# Side-chain swaps in a nanobody against a carboxymuconolactone decarboxylase-like protein

The target was a carboxymuconolactone decarboxylase-like domain-containing protein from unclassified Candidatus Rokubacteria.

Target sequence: MTYGPVEGLVLRYAEQLTTRAAVDDALHAELGRHLSDREIVELAATIATANFTNRINGALAIEPER

Starting nanobody, numbered sequentially along the chain: EVKLVESGGGLVQPGGSLRLSCAASGSINGFLFIGWYRQTPGKQRDLVADIIADIITKYGDSVKGRFTISRDNTKNTVYLQMNSLKPEDTAVYYCYGVDYNLREYWGQGTQVTVSS

Here is the predicted structure of the unmutated complex.
Amino acid sequence: MTYGPVEGLVLRYAEQLTTRAAVDDALHAELGRHLSDREIVELAATIATANFTNRINGALAIEPER
Amino acid sequence: EVKLVESGGGLVQPGGSLRLSCAASGSINGFLFIGWYRQTPGKQRDLVADIIADIITKYGDSVKGRFTISRDNTKNTVYLQMNSLKPEDTAVYYCYGVDYNLREYWGQGTQVTVSS
Repeated sequence: MTYGPVEGLVLRYAEQLTTRAAVDDALHAELGRHLSDREIVELAATIATANFTNRINGALAIEPER
Repeated sequence: EVKLVESGGGLVQPGGSLRLSCAASGSINGFLFIGWYRQTPGKQRDLVADIIADIITKYGDSVKGRFTISRDNTKNTVYLQMNSLKPEDTAVYYCYGVDYNLREYWGQGTQVTVSS
């Protein structure tokens, strides 16, 4: 399967942000050739929100059943 | 467990239209990207259209201007409106998503055949 050029960049962006809480400057710049600054901020915020929610749910939802 | 189920494929004459639906058993807002890929025999799956982070819509070059992707969050469904269909659009169309845990999901596929 071949990702579209933007989708491949978005996937790498999400991987780095999820695993490192940071994104390489080169990757950010490359994505900026396809997305506006506003779109990138919204993308990053959406990924970070999902990471936050997942971490909270993982920590709290570990509680065993009755 | 998330599942993607396609419907709406079929046989249509050149110049005709079809609307594909992809129903998700979980929230479609839980996908980093969700959309459609297609595959002809002997070839790799290629992007048709997707919605990225509920914000950005992208199309494959060969379908721009003819296909439109849309979503209905109340039904957890993504649609592909396919107009001005050509024989080259004949393929199995797969609903495809990647969630925010980076897990991939594929539907079973629906056949679209454009032939006179």

All structures and binding outcomes described here were predicted by computation, not measured.

## The face on target Y3 to A14 and its surroundings

In step 1, with the binder carrying L32S and D50N, predicted affinity fell sharply. Binder L32 in CDR1 had rested on target V10, A14 and I47, whereas the small, polar serine only grazed V10 and L11. In CDR2, N50 replaced a like-charge approach to target E7 with a hydrogen bond. The pose also shifted, and the lost hydrophobic packing may have outweighed any electrostatic relief. The starting sequence remained the working design.

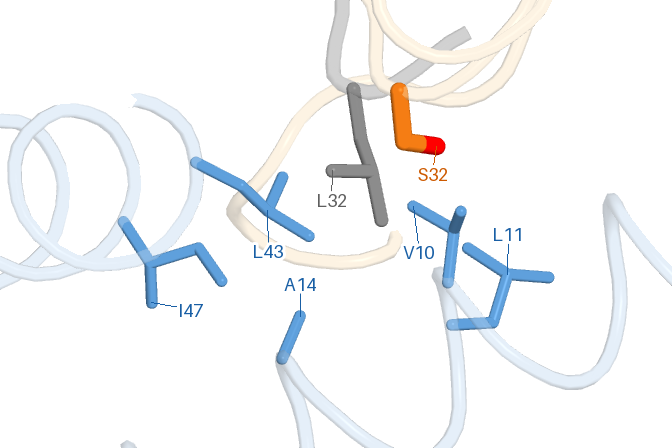
L32S near target V10, A14 and I47, with the old side chain in gray, the new one in orange and target residues in blue. Each close-up shows one of several predicted models, with close polar atoms joined by dashes; the description keeps to bonds found in a majority of the models.

Given D50H and V98L, the step 2 variant was expected to fall far short of the working design. Binder H50 lay against target Y3 instead of E7, and L98 in CDR3 reached target Y3 and L11 no better than valine had. Binder L32 lost target A14 and I47, and binder Q44 lost its hydrogen bond to target T2. Neither swap could be blamed separately.

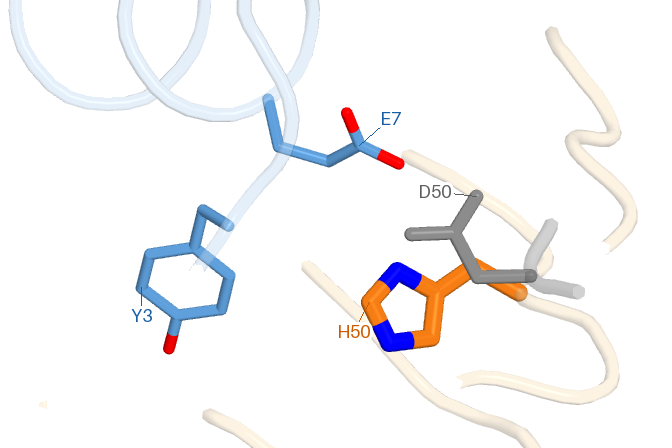
D50H beside target Y3 and E7.

When step 3 introduced F33Y, I52L and I55L, the prediction was much looser binding. Binder position 33 kept target E7 but lost Y3, position 52 kept target V10 but lost E7, and position 55 stayed on target E42. These conservative swaps thinned the packing, although the contact changes seemed modest for so large a decline.

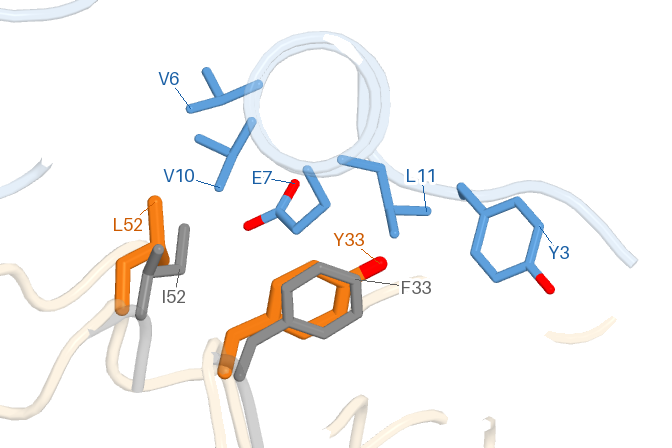
F33Y and I52L with target Y3, E7 and V10.

For the K58L and V98I variant of step 4, the computed verdict was an improved binder. Binder L58 covered target V6 as lysine had, but without bringing a charge to that nonpolar side chain. Binder I98 packed against target Y3 and L11, which the shorter valine had scarcely reached. Either change could have helped, despite some packing lost at binder L32 and I52. Both swaps entered the working design.

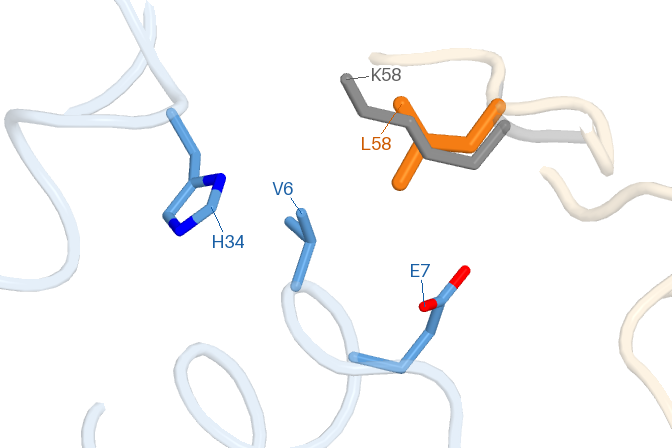
K58L with target V6, E7 and H34.

## Polar contacts at target N54, E7 and Y3

Once D54F and N101D were introduced in step 5, the modelled interaction weakened. Binder F54 gained a contact with target T46, where aspartate had had no steady partner. Binder position 101 only brushed target N54 both before and after. The contacts did not explain the decline, though an uncompensated negative charge at 101 was one possible cost.

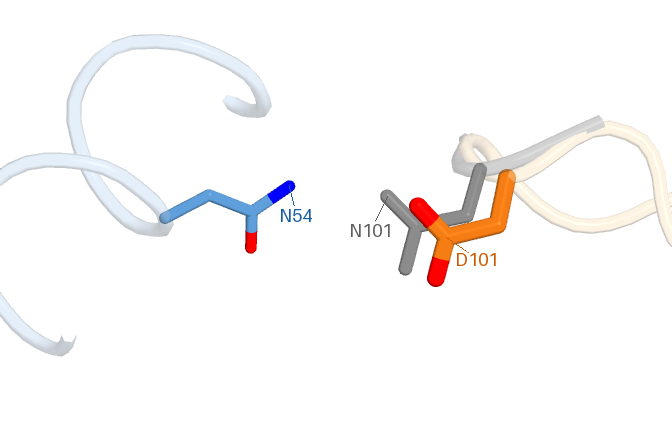
N101D opposite target N54.

With the binder carrying D50H and L58W in step 6, predicted affinity dropped steeply. Binder H50 formed a hydrogen bond to target E7, but W58 gave up leucine's contact with target V6 and made only glancing contact with E7. The indole may have been too bulky for that site. Histidine at 50 also remained suspect, having now appeared in two much weaker variants.

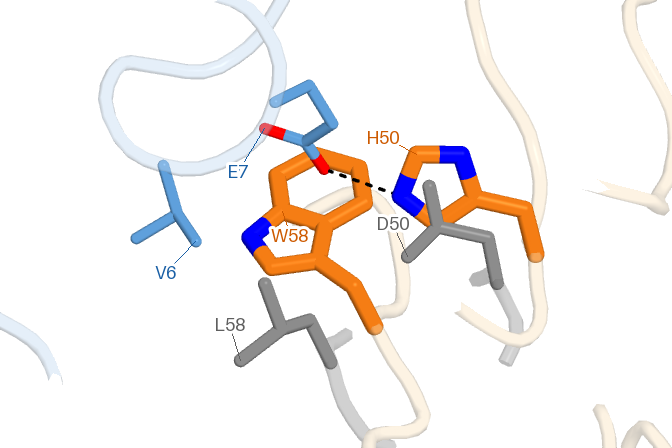
L58W and D50H near target V6 and E7.

Given F33M and E104D, the step 7 variant was expected to surpass the working design. Binder M33 met the same target residues that phenylalanine did at this stage: E7, V10 and L11. Binder D104 kept the hydrogen bond to target Y3, and framework Y37 gained packing against that ring. A flexible methionine or a shorter acid may have let the surfaces settle together more closely. Both swaps were carried forward.

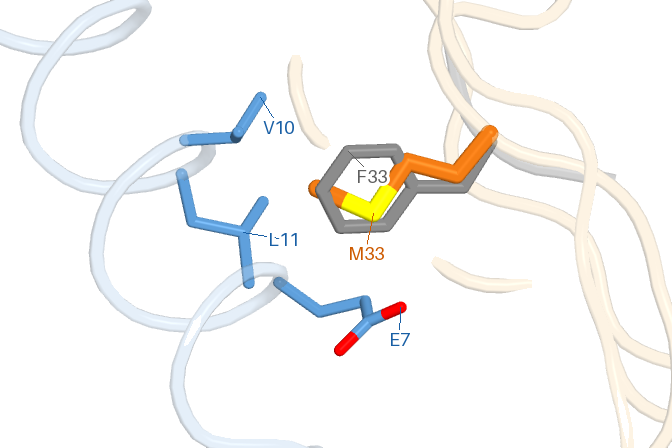
F33M against target E7, V10 and L11.

## Packing across the target's helices and N-terminus

When step 8 introduced I56E and Y100N, much looser binding was predicted. Binder I56 had lain against target L35 and E39, and binder Y100 had spanned target T46, I47 and A50. The variant could not be placed reliably, so its contacts were unknown. Plausibly, glutamate was repelled by target E39, or asparagine was too small and polar to replace the ring.

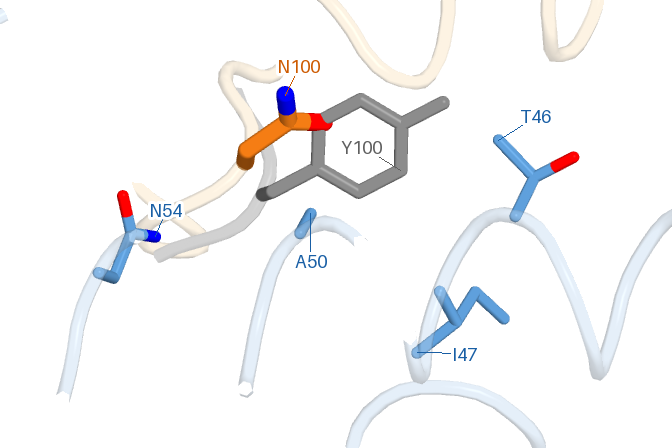
Y100N laid onto the working design's pose, with target T46, I47, A50 and N54.

For L32F, I52V and Y96T in step 9, the computed verdict was a severely impaired binder. Binder L32 and I52 had shared target V10, while binder Y96 had rested on target Y3. No dependable pose emerged. Enlarging one partner of V10 while shrinking the other may have spoiled the fit, as may removing the aromatic ring at 96.

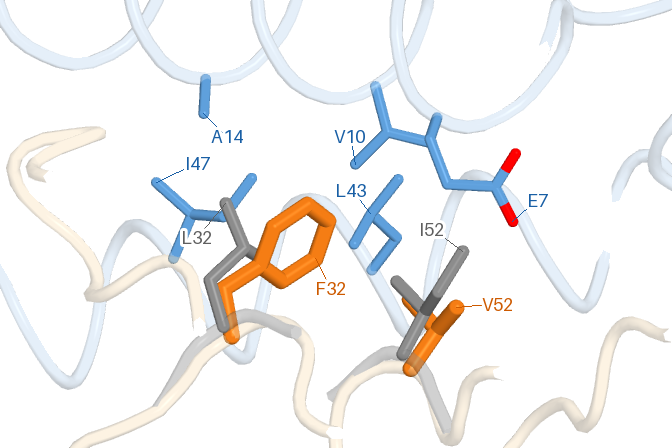
L32F and I52V overlaid on the working design's pose, near target V10, A14 and I47.

Once L58R and D104N were introduced in step 10, the predicted interaction weakened greatly. The swaps put a charge where binder L58 had covered target V6 and removed one where binder D104 had bonded to target Y3. An amide generally accepts hydrogen bonds less strongly than a carboxylate, which may have mattered, but the variant's placement was too uncertain to tell.

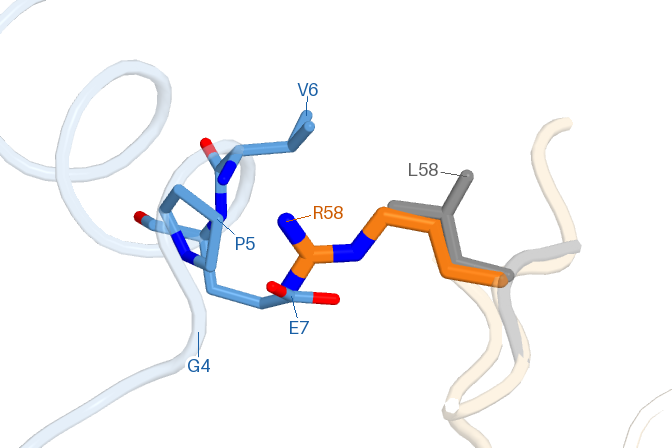
L58R laid onto the working design's pose, beside target G4, P5, V6 and E7.

## The target helix from E42 to A50 and neighbouring contacts

In step 11, with the binder carrying N29S, D54F and I55S, predicted affinity rose. Binder F54 packed against target E42 and T46 and made a backbone hydrogen bond to E42. Binder S55 replaced isoleucine's packing on that glutamate with backbone and side-chain hydrogen bonds, while position 29 still had no steady partner. Binder A53 also gained target E42 and L43, and binder Y100 bonded to target T46.

All three swaps were kept. Because D54F had also been part of the weaker step 5 variant, its value probably depended on the accompanying swaps. A small hydrogen-bond donor next door may have helped the loop settle around the carboxylate.

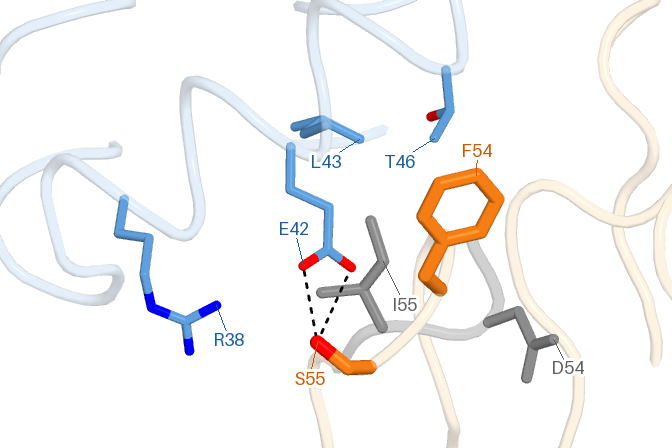
I55S and D54F with target R38, E42, L43 and T46.

Given A53V, I98L and Y100I, the step 12 variant was expected to bind far less well than the working design. Binder V53 lost target E42, binder L98 lost target Y3, and binder I100 retained only target A50, giving up T46 and I47. Binder F54 also lost its backbone hydrogen bond. New contacts near the target's N-terminus did not compensate, suggesting that these sites needed a particular shape as well as hydrophobicity.

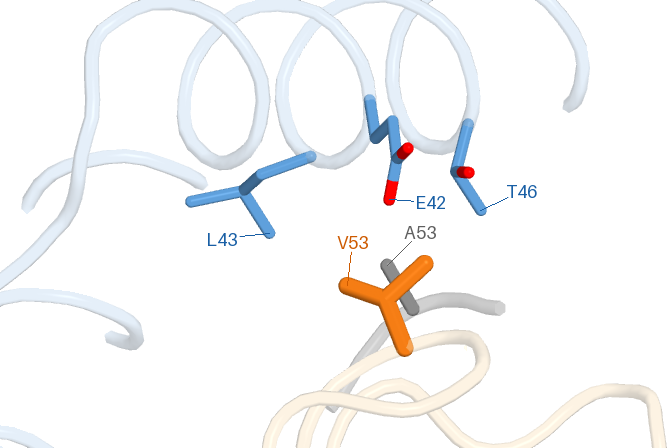
A53V beside target E42, L43 and T46.

When step 13 introduced L58I, Y96S and Y100G, the prediction was looser binding. Binder I58 still covered target V6, but S96 had no steady hold on target Y3. Glycine at binder position 100 gave up the tyrosine's hydrogen bond and packing, merely skimming target A50 and N54. Removal of the two aromatic rings was the likelier cause.

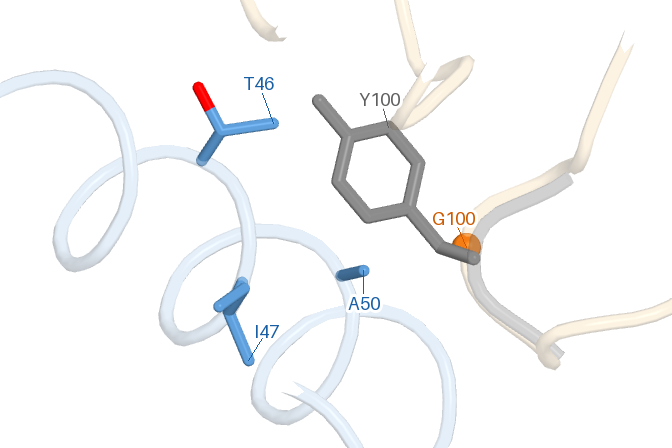
Y100G with target T46, I47 and A50.

For L32W and L102I in step 14, the computed verdict was an impaired binder. Binder W32 reached target V10, L11, A14, L43 and I47, where leucine had held only V10. However, binder M33 lost target V10, and binder Y100 lost target I47 and the bond to T46. Binder I102 also largely relinquished target E15. The large ring may have gained its contacts at its neighbours' expense.

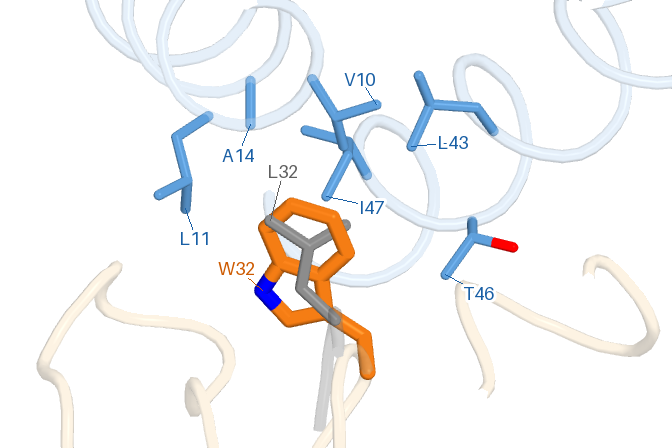
L32W among target V10, L11, A14, L43 and I47.

## The CDR loops around target E42 and E7

Once A53K, N101R and L102A were introduced in step 15, the modelled interaction became far weaker. Binder A53 had sat against target E42, L43 and T46, binder N101 had bonded to target N54, and binder L102 had leaned on target E15. No reliable arrangement was found for the variant. The long, charged side chains may have fitted poorly, and alanine at 102 probably offered too little surface.

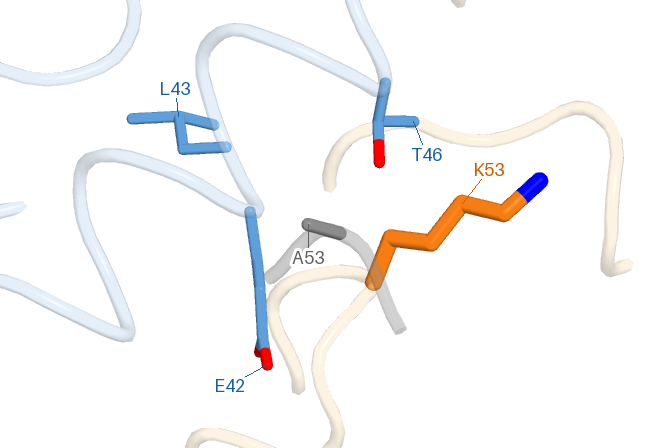
A53K near target E42, L43 and T46.

With the binder carrying M33R and Y96W in step 16, predicted affinity fell heavily. Binder M33 had contacted target E7, V10 and L11, and binder Y96 had contacted target Y3. The new pose was uncertain, leaving only inference: arginine would bring a charge to a largely nonpolar patch despite the nearby acid, and tryptophan might crowd target Y3.

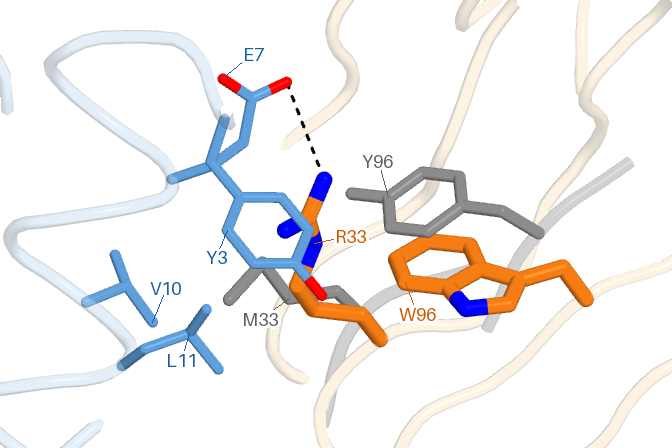
M33R and Y96W with target Y3, E7, V10 and L11.

Given A53R and F54Y, the step 17 variant was expected to trail the working design by a wide margin. Binder R53 formed a salt bridge with target E42 and a hydrogen bond to T46. Yet binder positions 54 and 55 lost their hydrogen bonds to E42, Y54 hardly met T46, and Y100 lost its bond there. The new ion pair apparently did not repay the loss of that network.

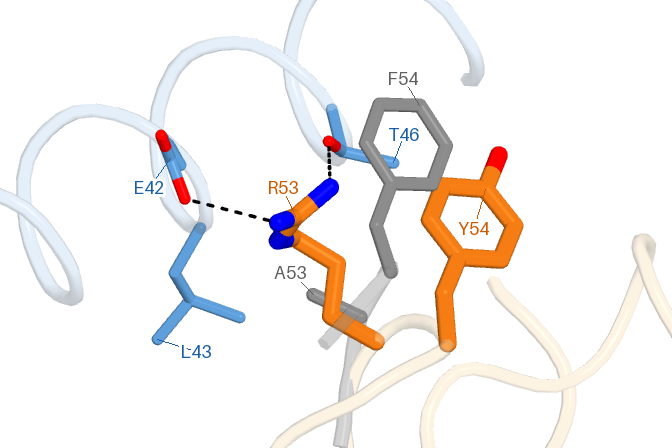
A53R and F54Y beside target E42, L43 and T46.

When step 18 introduced S27P, L32Y and D50V, far looser binding was predicted. Binder S27 had only grazed target R66, while binder L32 and D50 had lain against target V10 and E7, respectively. The variant had no trustworthy pose. Proline could have constrained CDR1, tyrosine could have crowded its site, or valine could have been a poor substitute for aspartate.

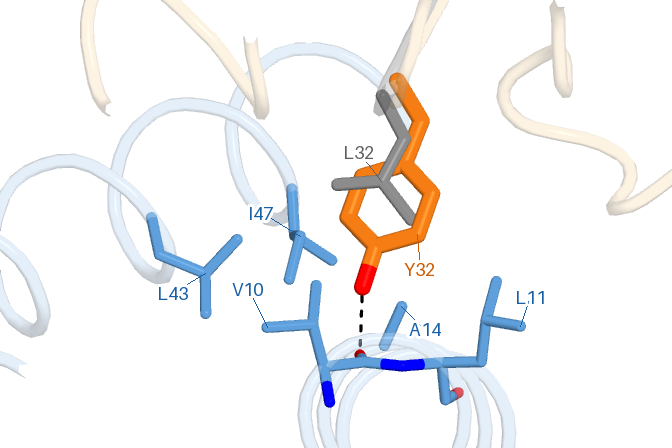
L32Y near target V10, L11, A14, L43 and I47.

For S27I and S55Y in step 19, the computed verdict was a poorer binder. Binder I27 found no steady partner. Binder Y55 lay against target E42 without serine's hydrogen bonds, and binder A53 and F54 both lost their hold on that glutamate. This supported the inference that a small polar residue at 55 helped seat the loop.

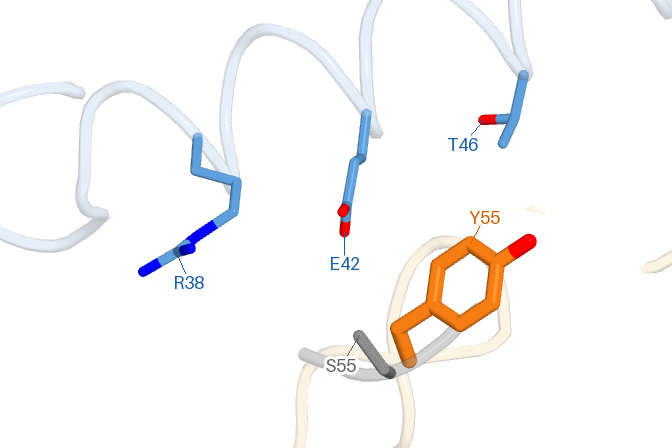
S55Y with target R38, E42 and T46.

## The interface as a whole

The best design was the one reached in step 11, carrying N29S, F33M, D54F, I55S, K58L, V98I and E104D. It was predicted to bind far better than the starting nanobody, with a confidently modelled interface.

Final sequence: EVKLVESGGGLVQPGGSLRLSCAASGSISGFLMIGWYRQTPGKQRDLVADIIAFSITLYGDSVKGRFTISRDNTKNTVYLQMNSLKPEDTAVYYCYGIDYNLRDYWGQGTQVTVSS

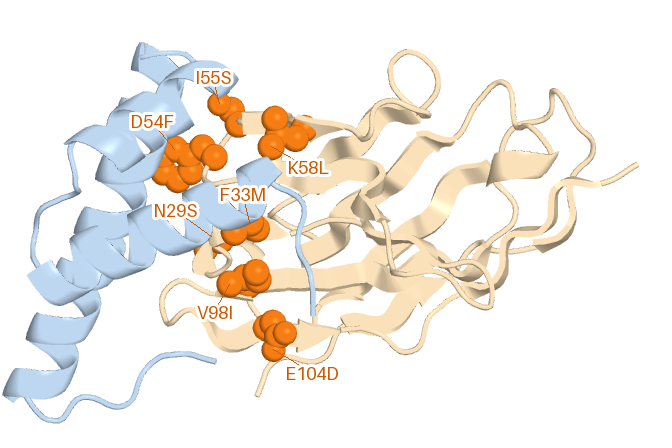
The whole final complex, with the target in pale blue, the binder in pale orange and side chains that differ from the start as orange spheres.

Along target V6, V10 and L11, the predictions favored medium-sized nonpolar side chains: binder L32, M33, I52, L58 and I98. Target Y3 was held by binder Y37, Y96 and I98, with a hydrogen bond from D104. Around target E42, they favored a small residue at binder position 53, phenylalanine at 54 and a small hydrogen-bond donor at 55, flanked by nonpolar I56. Binder Y100 supplied a ring and a hydrogen bond over target T46 to A50, while binder N101 and L102 met target N54 and E15.

Because swaps always came in groups, these preferences remained inferences. The predictions disfavored variants that put serine or an aromatic ring at binder position 32, enlarged A53, replaced Y96 or Y100, or brought arginine to 33 or 58. Every variant that replaced binder D50 also fared much worse, despite that residue's closeness to the like charge of target E7. Overall, they favored closely fitting side chains that preserved their neighbours' contacts over added bulk or a new salt bridge that came with losses elsewhere.